User: The target is a toxin from Alteromonadales, possibly just one domain of it, and the binder is a nanobody.

Target: MSEYTLSNRAVDDLTRIYQYTVADFGIEQADAYLNGMQECFNLLASKPKIANNVTDIRAGYLRYLYRKHSIFFKVRTKDIFIVRVLHQQMKYELHLTS

Starting nanobody: QVQLQESGGGLVQAGGSLRLSCAASRSNIVFPRMNWYRQPPGMQRELVATINILGIRDYADSVKGRFTISRDRARNTVYLQMNSLKPEDTGVYYCNAERYDYDSGSGYEYWGQGTQVTVSS

Where do they meet?

Reply: On a helical face of the toxin. Numbering sequentially along each chain, the nanobody's Val30, Pro32 and Ile53 cover the target's Thr15, Tyr18 and nearby residues, while Leu54 lies against its Val11, Leu14 and Leu34. Framework Arg73 forms a salt bridge with target Asp31, and CDR3 reaches Asp12, Arg16 and Gln19. Every structure and outcome here is computed, with nothing measured in an experiment.

User: With that design as the baseline, what does S27Y do?

Reply: Predicted binding is about the same. Serine and tyrosine alike only graze target Ile27, so the ring adds little. Binder Tyr100 loses a backbone hydrogen bond to target Gln19, and the baseline stays.

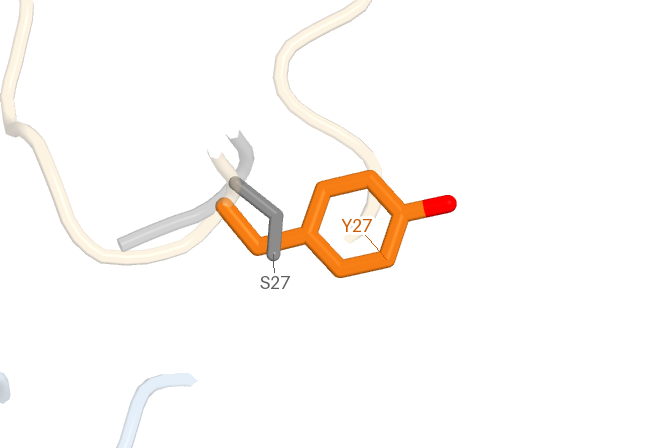
S27Y, with no target residue near enough to draw; close-ups show old side chains in gray, new ones in orange and target residues in blue. Dashes in these pictures mark polar contacts in a single prediction; the text counts only contacts that most of the models share.

User: And V30H+P32A+N52F+Y102S?

Reply: This mutant is a much poorer predicted binder, with no reliable pose. It alters binder residues that rest on target Thr15, Tyr18 and Gln19, and removes the ring through which Tyr102 meets Asp12 and Arg16. No single replacement can be blamed.

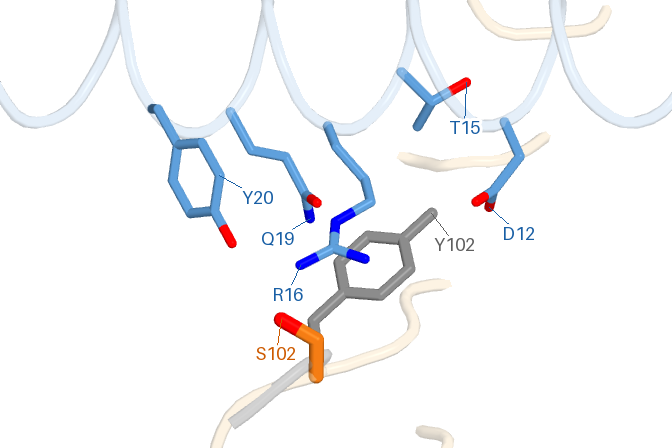
Y102S overlaid on the baseline pose, near target Asp12, Arg16 and Gln19.

User: What about N28V+I53N+L54Y+Y102P?

Reply: It is expected to be a far weaker binder and cannot be placed confidently. Binder Ile53 turns polar, and Leu54 becomes a bulky ring beside target Leu14 and Leu34. Either could spoil the nonpolar fit, though proline may also distort CDR3.

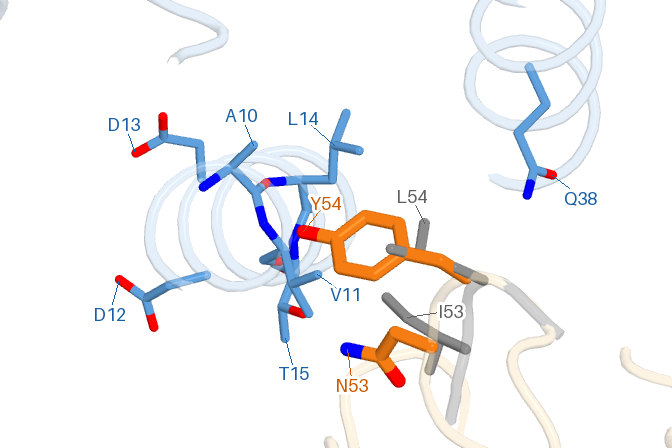
L54Y and I53N overlaid on the baseline pose, near target Val11, Leu14 and Thr15.

User: How does V30I+L54S fare?

Reply: It is a much poorer predicted binder, with an uncertain pose. Isoleucine is a mild change from valine, so the likelier cause is the small, polar serine, which cannot cover target Val11, Leu14 and Leu34 as leucine does.

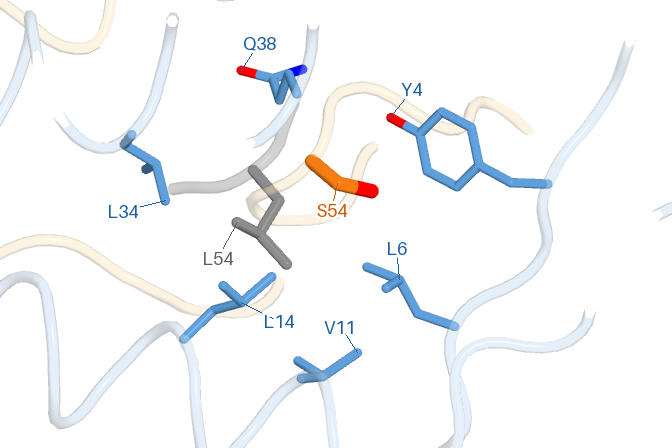
L54S beside target Val11, Leu14 and Leu34.

User: What happens with R33N+L54M?

Reply: This mutant is expected to be a stronger binder and becomes the baseline. Met54 keeps target Leu14, Leu34 and the backbone hydrogen bond to Gln38, leaves Val11, and reaches Leu6 and Phe41. The pose shifts, bringing binder Ile56 onto target Tyr4 and drawing Ile53 back from Thr15 and Tyr18. Neither residue at binder position 33 makes steady contact, so methionine's flexible reach is the more plausible explanation.

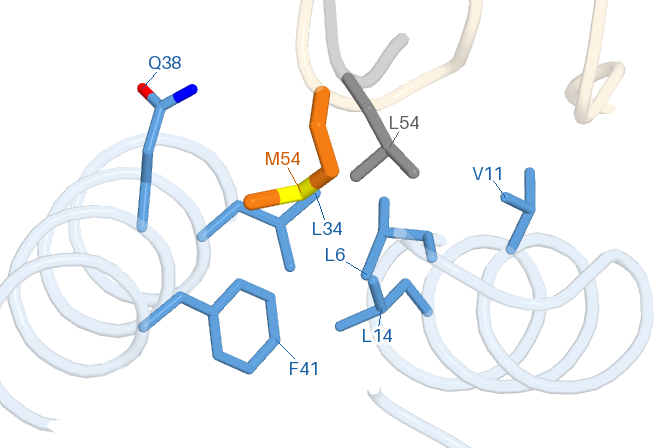
L54M among target Leu6, Leu14, Leu34, Gln38 and Phe41.

User: And Y100K+Y102F?

Reply: Predicted binding is essentially unchanged, so the baseline stays. Lys100 forms a salt bridge with target Asp12, where Tyr100 has no steady contact. Phe102 lacks the hydroxyl for bonding to that aspartate and moves onto Thr15, Arg16 and Gln19. Gain and loss may cancel.

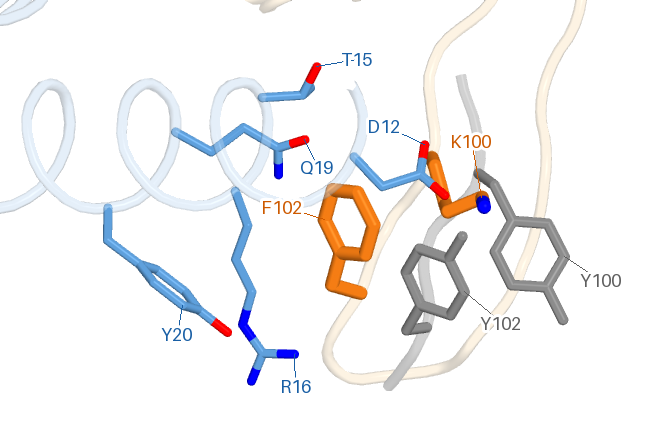
Y102F and Y100K near target Asp12, Thr15 and Arg16, with the old binder overlaid on the new pose.

User: What about V30T+Y102F?

Reply: That gives a poorer predicted binder. Thr30 keeps target Thr15 and Tyr18 and adds Gln19. Phe102 stays by Arg9 and Asp12 but loses the hydrogen bond to Asp12. With no lysine to compensate, that loss may be the cost.

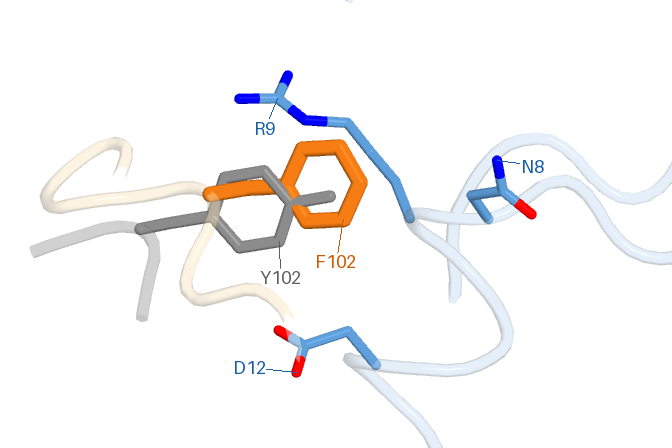
Y102F beside target Asn8, Arg9 and Asp12.

User: And V30T+N52D+Y102F?

Reply: This one is expected to be a far weaker binder, without a dependable pose. It differs from the previous mutant only by N52D, so aspartate hurts in this setting. Binder Asn52 lies just off target Leu6 and Val11, where an unpartnered charge may be poorly tolerated.

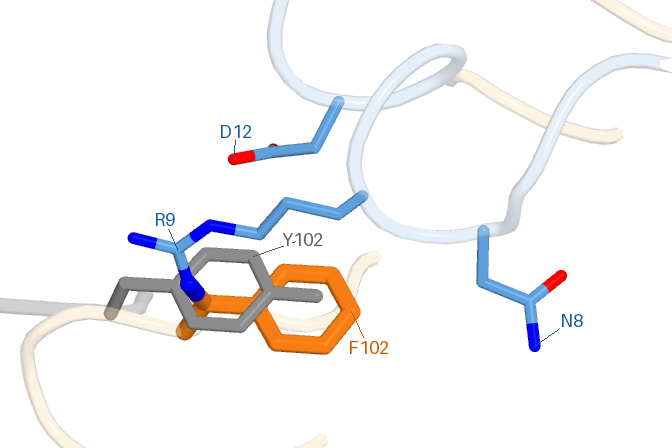
Y102F with target Asn8, Arg9 and Asp12.

User: How does I29V+V30T+M54L+Y100K do?

Reply: It is a poorer predicted binder. Leu54 touches the same target residues as methionine but loses the backbone hydrogen bond to Gln38. Lys100 meets target Asp12 without a salt bridge, and binder Tyr102 loses its bond there too. Either loss could matter.

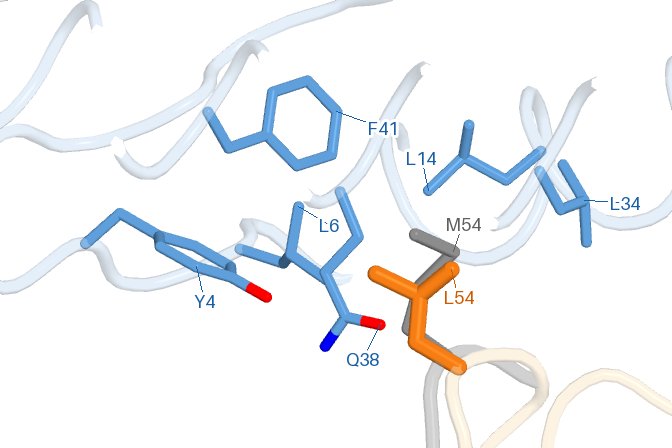
M54L among target Leu6, Leu14, Leu34, Gln38 and Phe41.

User: What does V30T+R57P+S106R do?

Reply: The mutant is expected to be a stronger binder, and all three replacements are carried forward. Thr30 adds target Gln19 to Thr15 and Tyr18, while binder positions 57 and 106 make no steady contact before or after. Since Thr30 also appears in losing mutants, the contacts don't explain the gain well.

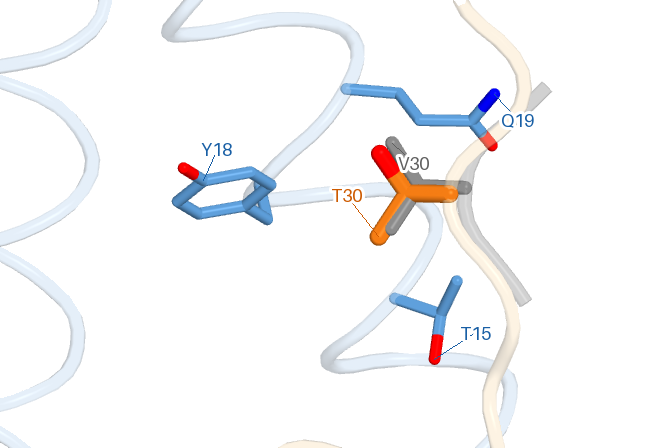
V30T against target Thr15, Tyr18 and Gln19.

User: And I56N?

Reply: It makes a better predicted binder and becomes the baseline. Isoleucine only leans on target Tyr4, whereas asparagine both leans on it and hydrogen-bonds to it, suggesting that this edge of the site suits a polar partner. Binder Asn52 also settles onto target Val11, and Arg73 gains a bond to the backbone of Asp31.

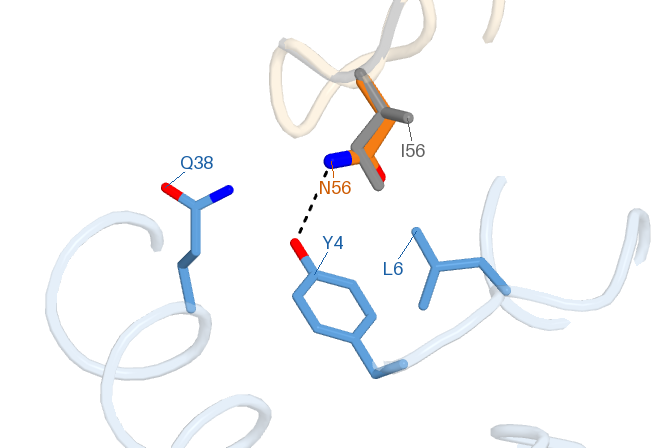
I56N near target Tyr4, Leu6 and Gln38.

User: What about I29T+N56P?

Reply: This is expected to be a much weaker binder. Thr29 gains a hydrogen bond to target Gln19, but Pro56 loses the one to Tyr4, and binder Arg73 loses its bonds to target Asn35 and the Asp31 backbone. Proline may also strain CDR2.

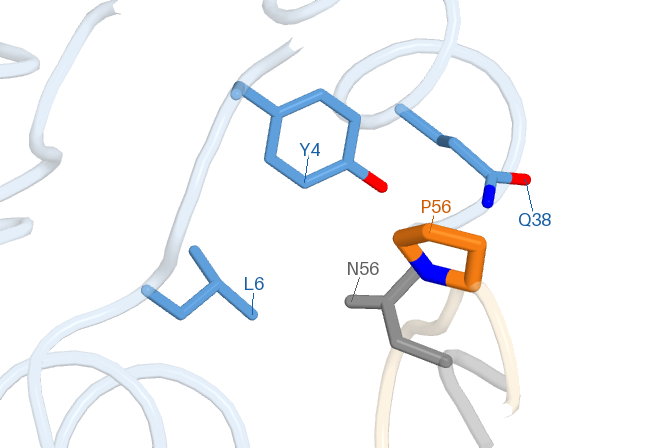
N56P near target Tyr4, Leu6 and Gln38.

User: And N28W+N52H+I53V+Y102M?

Reply: It is a far poorer predicted binder, and no convincing pose emerges. Histidine may crowd target Val11, and methionine cannot reproduce binder Tyr102's hydrogen bond to Asp12, but the causes can't be separated.

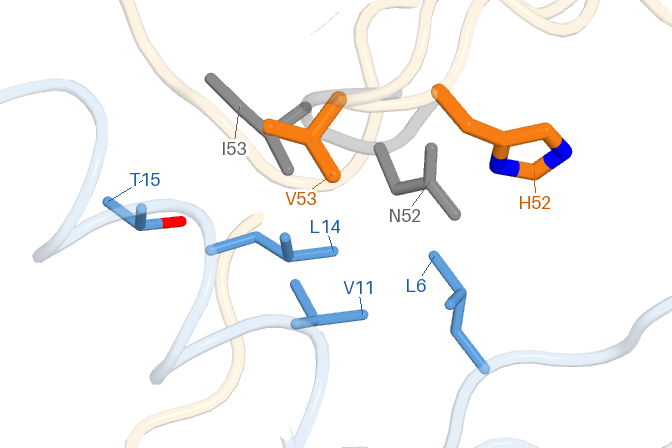
I53V and N52H near target Val11, Leu14 and Thr15.

User: How about T30L+I53T+D103W?

Reply: The mutant is expected to be a much weaker binder, with no trustworthy pose. Leucine may be too large against target Thr15, Tyr18 and Gln19, and threonine too polar near Val11 and Leu14. Tryptophan also removes a negative charge near target Arg16.

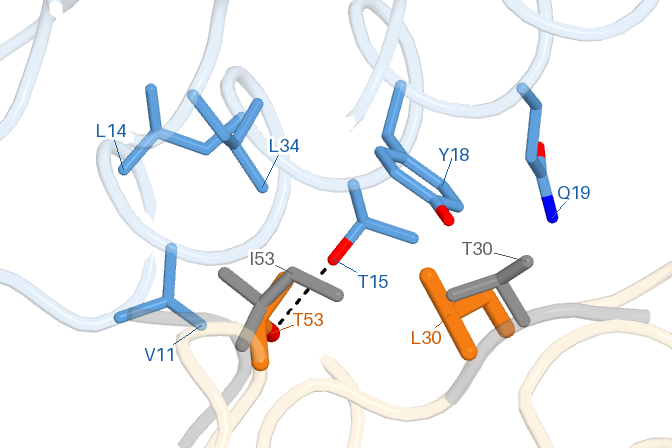
T30L and I53T near target Leu14, Thr15, Tyr18 and Gln19.

User: What comes of F31Y+Y102F+D103N?

Reply: A poorer predicted binder. Either ring at binder position 31 only brushes target Thr15. Phe102 gives up the hydrogen bond to Asp12 and the packing on Arg9, and Asn103 loses a faint contact with Arg16, so CDR3 seems to loosen.

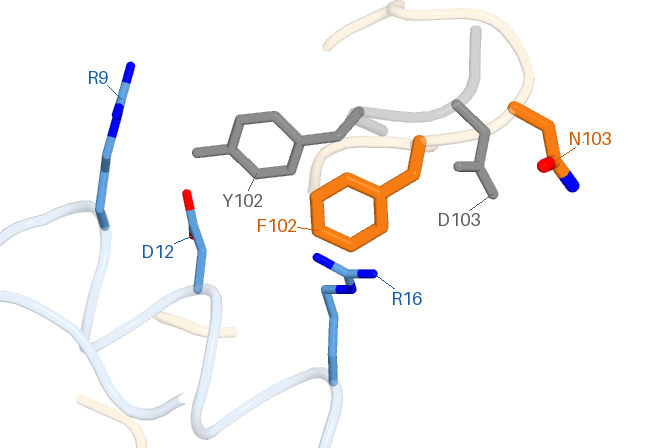
Y102F and D103N near target Arg9, Asp12 and Arg16.

User: And N33R+N52D+Y100K+Y102F?

Reply: This mutant is expected to be a stronger binder and becomes the baseline. The restored Arg33 hydrogen-bonds to target Asn8 and joins Asp52 against Val11. Lys100 forms a salt bridge with Asp12, Phe102 rests on Asp12, Thr15 and Arg16, and binder Ile53 closes onto Leu14, Thr15 and Tyr18. Arg33 may offset the charge of Asp52, which would explain why aspartate is tolerated here, but no mutant isolates that.

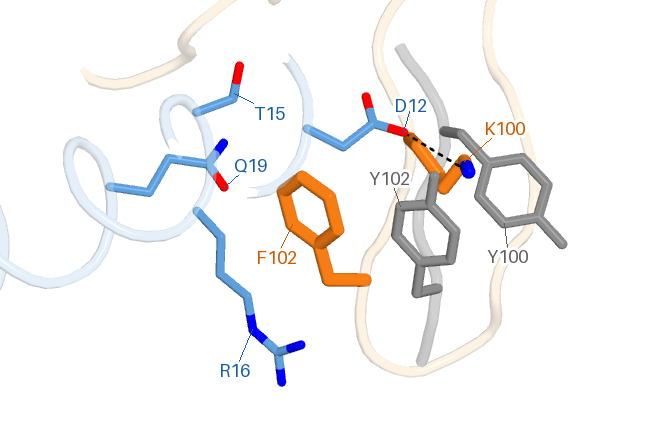
Y102F and Y100K near target Asp12, Thr15 and Arg16, with the old binder overlaid on the new pose.

User: Which design is best overall?

Reply: That last mutant, a far better predicted binder than the start, with a confidently modelled interface. It carries V30T+N52D+L54M+I56N+R57P+Y100K+Y102F+S106R.

Final nanobody: QVQLQESGGGLVQAGGSLRLSCAASRSNITFPRMNWYRQPPGMQRELVATIDIMGNPDYADSVKGRFTISRDRARNTVYLQMNSLKPEDTGVYYCNAERKDFDSGRGYEYWGQGTQVTVSS

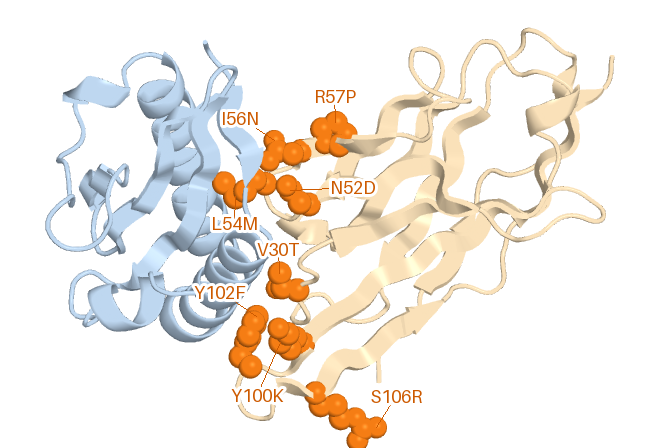
The final complex, with the target in pale blue, the binder in pale orange and side chains that differ from the start as orange spheres.

User: What does this target want from a binder?

Reply: The predictions favor a nonpolar center with polar partners around it. Binder Met54 fills the patch around target Leu6, Leu14, Leu34 and Phe41, with Ile53 alongside and a compact residue at position 30 against Thr15 and Tyr18. Around them, binder Asn56 bonds to target Tyr4, Arg73 to Asp31 and Asn35, and Arg33 to Asn8. Target Asp12 appears to need a partner, either the hydroxyl of binder Tyr102 or Lys100 with Phe102 beside it.

The predictions disfavor Phe102 without Lys100, and Asp52 in a design lacking Arg33 and Lys100. They also argue against polar residues at binder positions 53 and 54, bulk at 30 and 52, and proline at 56, although those warnings come from mutants with several replacements at once.